Interviewer: The target is a DNA-binding MarR family transcriptional regulator.

Target sequence: MRNLDDRVGYHIGIVAHLMQNKFNQKLSEFGLTVAQSKVLFLLVQHGEQLQSELQNRLYIKASTMNGIIDSMLKKGLIEKIDSTLDRRQKQIVLTEKGELLEERLWDEVGEMDDSLMKGFLPEERQLFLAWLRKISNHLQQ

Starting binder: MEESLEKLDEALKKLPLKDEEAKKLARRAKNRVRKALVEGYDDKLLEAILDGIKDVLEAAKDANDEEGAEKAKKLYEEFKKAVEKYKQ

Predicted starting complex, target first:
């Protein structure tokens, strides 16, 4: 019997959509776009970055990257500093405001992740993670 | 060297600085250390980290922050020894 509800991919798509909607609502509460949140996470993860390095990690056009950086500068979330590695270029770093905002957002995302698994036993959560990693690995082959 | 960078990362987070310019410089040094830990390092990046710590030391001294300057100086000297050992 043909039944869409029996397809794993259908349910993964629904969950992904619902999670993205909740994340977008949270970002709106922080006054952030998705692109800006990614810049915050990348700067904490990788430390100081050239604007070109951020652009490459985000897979976006230079004009789009310029707009993101300009907006974040105006918000006081980042600053440009002289690069000791390449004096012709400037590094992008978080301000104290940017660091605190990223930390709050990271904690909120963690709470959303915990809420996703509400009612699951720790063992069930670990098994689910293992299954998701297996599926991801299959798709990357 | 990776152990020295990890120790430095933690020490920079805890550095008791009173001056806002010194705090800003410490954050910049910590960002360089984080880059080194995640993406790897060469002599140029290691020297940039040393220079960053020295800048923190000088800013703390200029602000008459004796405790901050003393601790920044200790971090500088410890990491300088690690860099010298790495380059030998």
């Amino acid at each position: 019997m043909r039944n869409l509800d029996d397809r794993v991919g259908y349910h993964i798509g629904i969950v992904a959509h619902l999670m993205q909607n909740k994340f977008n609502q949270k970002l709106s509460e922080f006054g952030l776009t998705v692109a800006q949140s990614k810049v915050l996470f990348l700067l904490v993860q990788h430390g100081e970055q050239l604007q070109s390095e951020l652009q490459n990690r985000l897979y976006i056009k230079a004009s789009t990257m310029n707009g993101i950086i300009d907006s974040m500068l105006k918000k006081g979330l980042i600053e440009k500093i002289d690069s000791t590695l390449d004096r012709r270029q400037k590094q992008i770093v978080l301000t104290e405001k940017g660091e605190l905002l990223e930390e709050r957002l990271w904690d909120e995302v963690g709470e959303m992740d915990d809420s996703l698994m509400k009612g699951f036993l720790p063992e069930e959560r670990q098994l689910f993670l293992a299954w998701l990693r297996k599926i991801s690995n299959h798709l990357q082959q | 060297m990776e152990e020295s960078l990890e120790k430095l990362d933690e020490a920079l987070k805890k550095l008791p600085l009173k001056d806002e310019e010194a705090k800003k410089l410490a954050r910049r040094a910590k960002n360089r250390v984080r880059k080194a830990l995640v993406e790897g390092y060469d002599d140029k990046l290691l020297e940039a980290i040393l220079d960053g710590i020295k800048d923190v030391l000088e800013a703390a001294k200029d602000a008459n922050d004796e405790e901050g300057a003393e601790k920044a100086k200790k971090l500088y000297e410890e990491f300088k020894k690690a860099v010298e050992k790495y380059k030998q």

Designer: All structures here, and every verdict on whether binding rises, falls or holds, are computed rather than measured.

Interviewer: The first candidate is K35R+L45Y, on binder helices 2 and 3. The start has no reliable placement, so neither old residue has known contacts. How does this change predicted affinity?

Designer: It probably raises it, and this becomes the parent. R35 hydrogen-bonds to the backbone of target H46 and E48 and forms a salt bridge with target E53. Y45 hydrogen-bonds to target E48 and rests against L85. Both plausibly suit this acidic patch, though their contributions aren't separated.

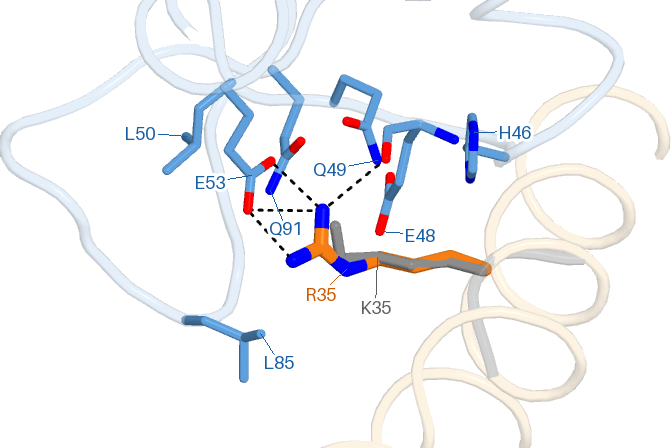
K35R beside target H46, E48 and E53, with the old side chain gray, the new orange and target residues blue. Throughout, dashed lines are the polar contacts of just the one model drawn; the discussion ignores those that don't recur across predictions.

Interviewer: Next is N31R+E39N+K44E. N31 makes a backbone hydrogen bond with target E48, E39 engages target Q49 and R57, and K44 grazes target T84. Would ordering this give me a better predicted binder?

Designer: No, a far worse one, with no dependable pose. Losing the salt bridge to target R57 may contribute, but three swaps share the blame.

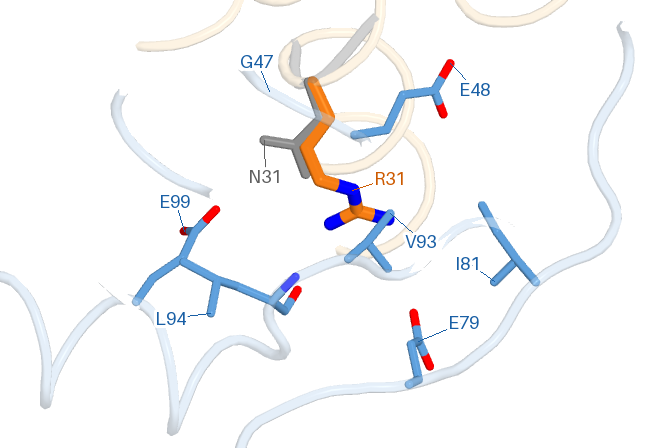
N31R overlaid on the parent's pose, near target E48, V93 and L94.

Interviewer: In K24Y+N31T, K24 pairs with target E79, and N31 has that backbone bond. Does the variant show enhanced predicted affinity?

Designer: No, comparable, so the parent stays. The binder sits differently, with Y24 against target V44 and Q45 and T31 hydrogen-bonded to target E103. That says little about either swap in the original pose.

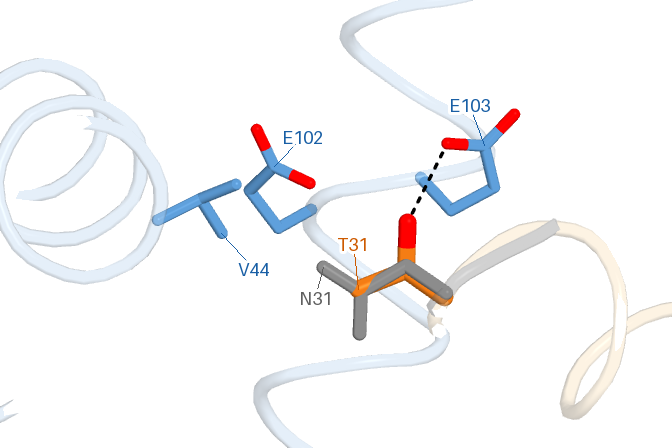
N31T with the old binder overlaid on the new pose, near target V44, E102 and E103.

Interviewer: R35Q replaces the arginine engaging target H46, E48 and E53. Does it weaken the modelled interaction?

Designer: Yes, greatly, and no convincing pose remains. Glutamine is shorter and neutral, so it probably can't replace arginine's reach and charge pairing.

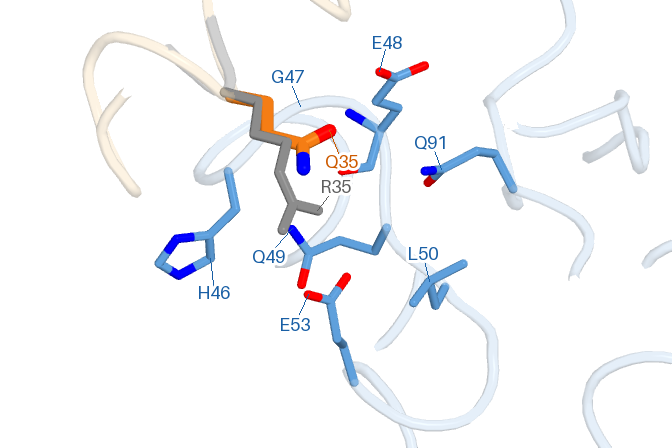
R35Q overlaid on the parent's pose, near target H46, E48 and E53.

Interviewer: R35N+A48L changes that same arginine and a helix 3 alanine that brushes target T84. What happens to predicted affinity?

Designer: It probably falls steeply, with the placement now uncertain. Removing the arginine could explain this alone, so leucine's effect is unknown.

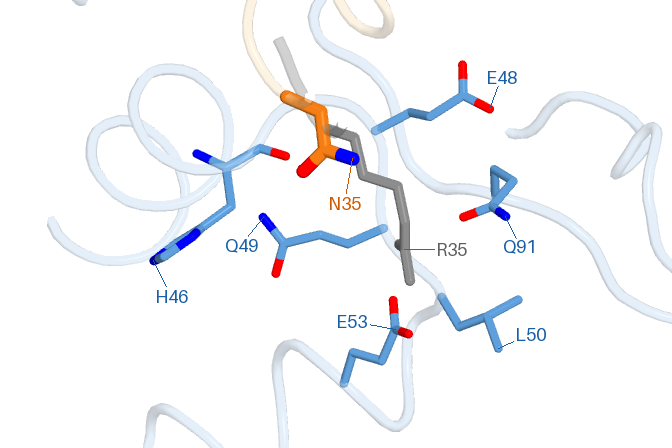
R35N beside target H46, E48 and E53.

Interviewer: Consider R27D+A48G. R27 lies against target T95, E96 and E99, while A48 skims target T84. Should I expect a better binder?

Designer: No, a much worse one is predicted, without a settled pose. Aspartate probably repels those glutamates, and glycine may loosen helix 3.

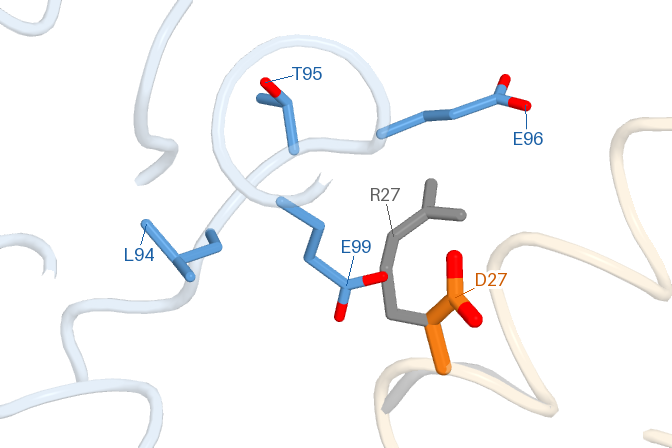
R27D overlaid on the parent's pose, near target T95, E96 and E99.

Interviewer: E20W+R35Q changes a glutamate near the like-charged target E96, plus the arginine paired with target E53. Is computed affinity enhanced?

Designer: No, sharply diminished, again without a reliable pose. R35Q does that by itself, and tryptophan doesn't rescue it.

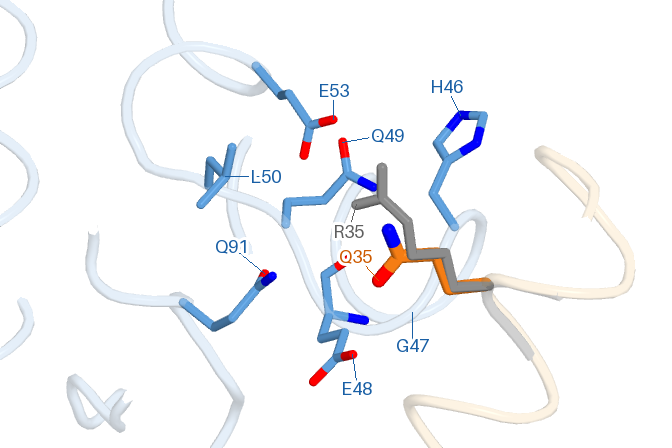
R35Q overlaid on the parent's pose, beside target H46, E48 and E53.

Interviewer: N31Q lengthens the residue whose backbone bonds with target E48. Does it weaken the predicted interaction?

Designer: No, the interaction tightens, and this is the new parent. Q31 keeps that bond, packs against target V93 and L94, and hydrogen-bonds to the L94 backbone. The extra methylene apparently lets it reach this strand, outweighing the lost salt bridge between binder K24 and target E79.

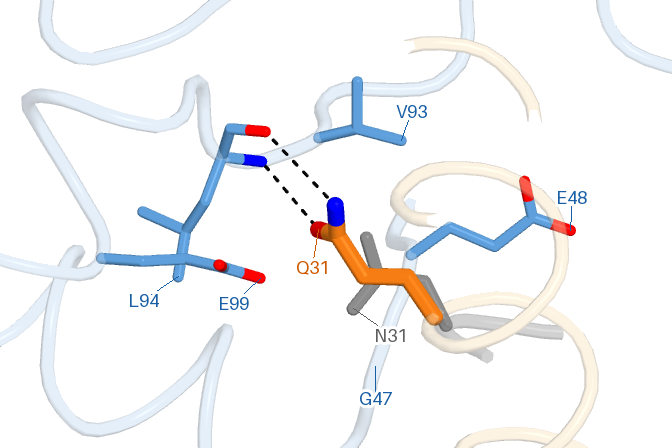
N31Q beside target E48, V93 and L94.

Interviewer: Q31E+R32W alters that glutamine and an arginine paired with target E48. How does predicted affinity respond?

Designer: It probably drops a long way, and the pose becomes unreliable. Glutamate lacks the side-chain donor for the target L94 backbone, and tryptophan can't form the salt bridge. Either could matter.

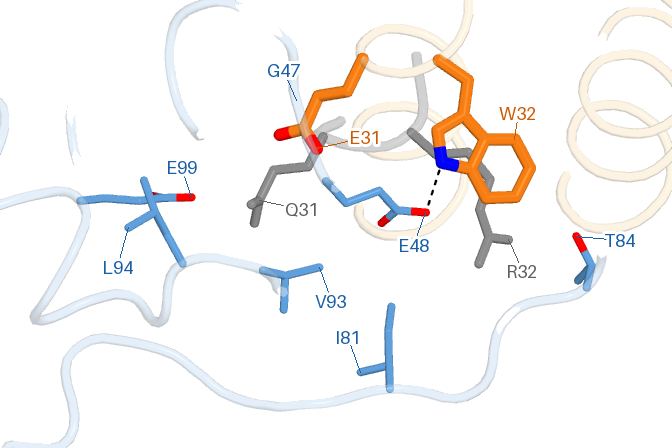
Q31E+R32W near target E48, V93 and L94.

Interviewer: E39 hydrogen-bonds to target H46 and Q49 and pairs with R57, but sits near target E53. Would ordering E39K get me a better predicted binder?

Designer: No, a far worse one. K39 pairs with target E53 but faces the positive R57, and the hydrogen bonds disappear. Binder R32 also loses its salt bridge with target E48. The original network seems worth more than the new pair.

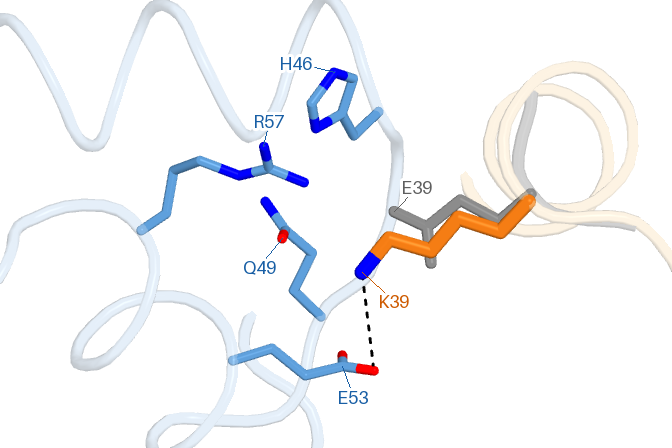
E39K among target H46, Q49, E53 and R57.

Interviewer: E39Q neutralizes that same partner of target R57. Does it show enhanced modelled affinity?

Designer: No, diminished, though less than with lysine. Q39 hydrogen-bonds to target R57 and the H46 backbone, but the salt bridge is gone. Negative charge appears useful here.

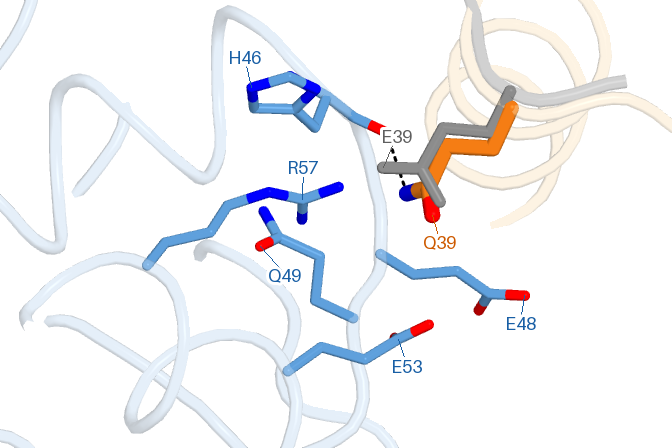
E39Q among target H46, Q49, E53 and R57.

Interviewer: R35 now packs against target L85 as well as engaging H46, E48 and E53. Does R35L weaken the computed interaction?

Designer: Yes, severely, leaving no trustworthy pose. Leucine offers packing but no charge or side-chain hydrogen bonds, which this spot seems to need.

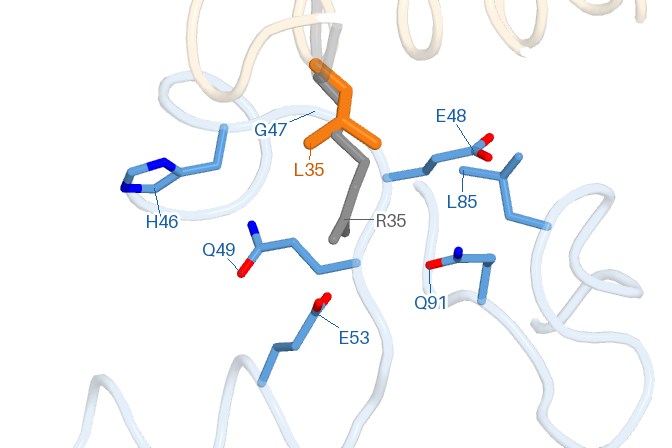
R35L near target E48, E53 and L85.

Interviewer: R27A+R32S shortens two arginines, one against target T95, E96 and E99, the other paired with target E48. How does predicted affinity change?

Designer: It probably falls substantially. A27 hardly reaches target E99, and S32 makes only a hydrogen bond to target E48. Binder K24 regains its pairing with target E79, but that apparently can't offset the lost packing and charge.

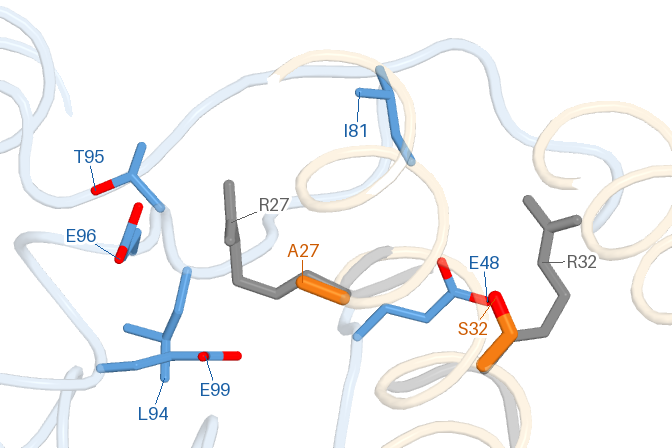
R27A+R32S near target E48, T95, E96 and E99.

Interviewer: In R32K+R34Q, R32 pairs with target E48, while R34 bonds to the target Q45 backbone and packs against Q45 and G47. Should I expect a better binder?

Designer: Yes, a better one is predicted, and it becomes the parent. Both new residues keep the old contacts, while binder R27 gains salt bridges with target E96 and E99. Those may help, but the local contacts don't explain the gain.

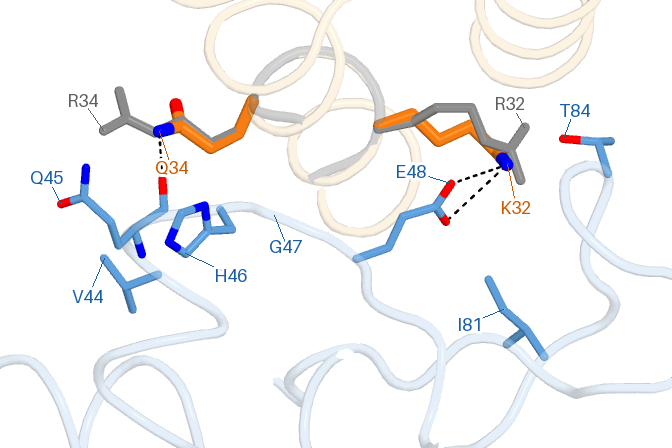
R32K+R34Q beside target Q45, G47 and E48.

Interviewer: With E20M+Q34L, E20 neighbors target E96, and Q34 holds the target Q45 backbone. Is predicted affinity enhanced?

Designer: No, diminished. M20 only grazes target E96. L34 packs against target H46 and G47 but loses the hydrogen bond, a plausible cost, although the swaps aren't separated.

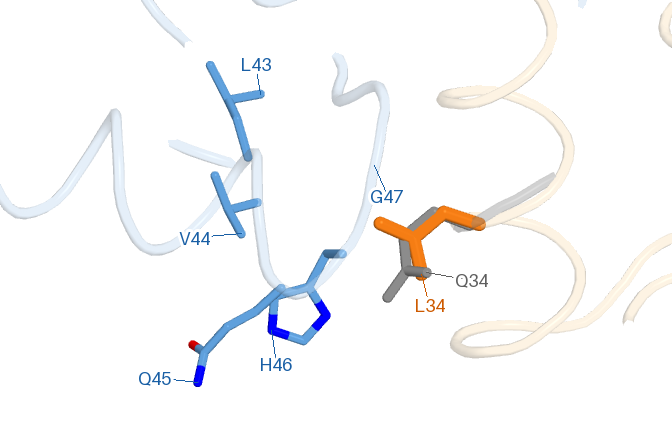
Q34L beside target Q45, H46 and G47.

Interviewer: Now R28H+V56A+K81A. R28 pairs with target E79 and packs against I81. Binder V56 and K81, on helices 3 and 4, make no lasting target contact. Does this weaken the modelled interaction?

Designer: No, it tightens, giving a new parent. H28 hydrogen-bonds to target E79 and still rests on I81. Binder R27 trades its salt bridges with target E96 and E99 for one with E79 and a bond to the L94 backbone. Binder K44 settles against target T84. Histidine may leave room for R27, but the alanines, though still out of contact, could contribute indirectly.

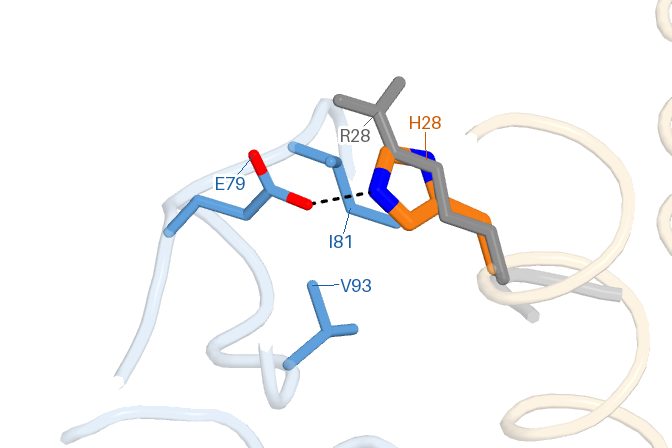
R28H beside target E79, I81 and V93.

Interviewer: K24M+R27K+A48I changes a lysine brushing target E79, the arginine engaging target E79 and L94, and an alanine against target T84. What happens to predicted affinity?

Designer: It probably plunges, with no credible pose. Lysine may not reproduce arginine's multiple bonds, or isoleucine may crowd target T84.

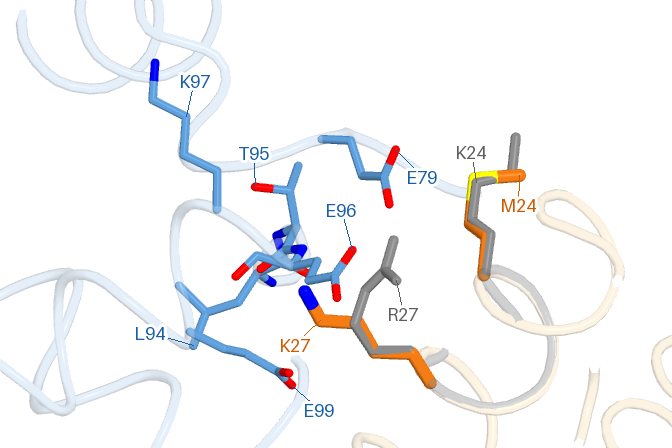
K24M+R27K overlaid on the parent's pose, near target E79, L94 and E96.

Interviewer: In E39D+Y86F, E39 engages target H46, Q49 and R57, and Y86 on helix 4 has no stable target contact. Would ordering it give me a better predicted binder?

Designer: No, an equivalent one, so the parent stays. D39 keeps the hydrogen bonds and salt bridge, suggesting either acid serves. F86 remains out of contact, and binder R27 loses its bond to the target L94 backbone.

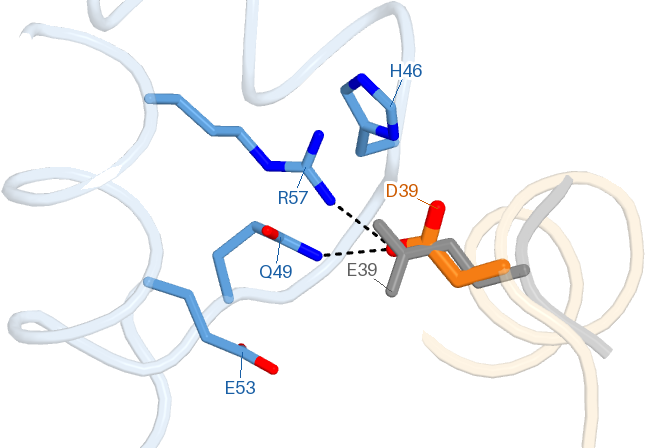
E39D among target H46, Q49, E53 and R57.

Interviewer: Which design is best overall?

Designer: The one carrying R28H+N31Q+R32K+R34Q+K35R+L45Y+V56A+K81A. It has a confident modelled interface and is predicted to bind far better than the start.

Final binder: MEESLEKLDEALKKLPLKDEEAKKLARHAKQKVQRALVEGYDDKYLEAILDGIKDALEAAKDANDEEGAEKAKKLYEEFKAAVEKYKQ

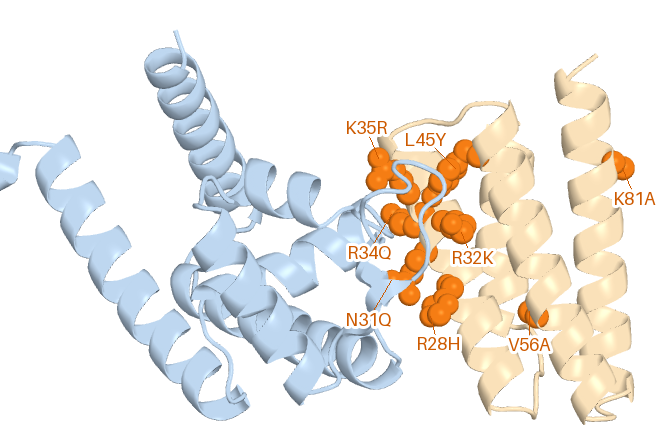
The final complex, with the target pale blue, the binder pale orange and side chains changed from the start as orange spheres.

Interviewer: What does this target want from a binder?

Designer: The predictions favor a polar face on binder helix 2. Position 35 wants arginine to engage target H46, E48 and E53. Glutamine at 31 reaches target V93 and L94, and an acid at 39 pairs with target R57.

With less certainty, because these swaps come in groups, they favor arginine at 27 and histidine at 28 near target E79, a positive residue at 32 for target E48, and a hydrogen-bond donor at 34 for the target Q45 backbone. On binder helix 3, Y45 meets target E48 and L85, while K44 and A48 rest against target T84.

Avoid replacing binder R35 with a neutral residue, or neutralizing or reversing the charge at 39. Be wary of acids at 27 or 31, and of shortening 27 and 32 together.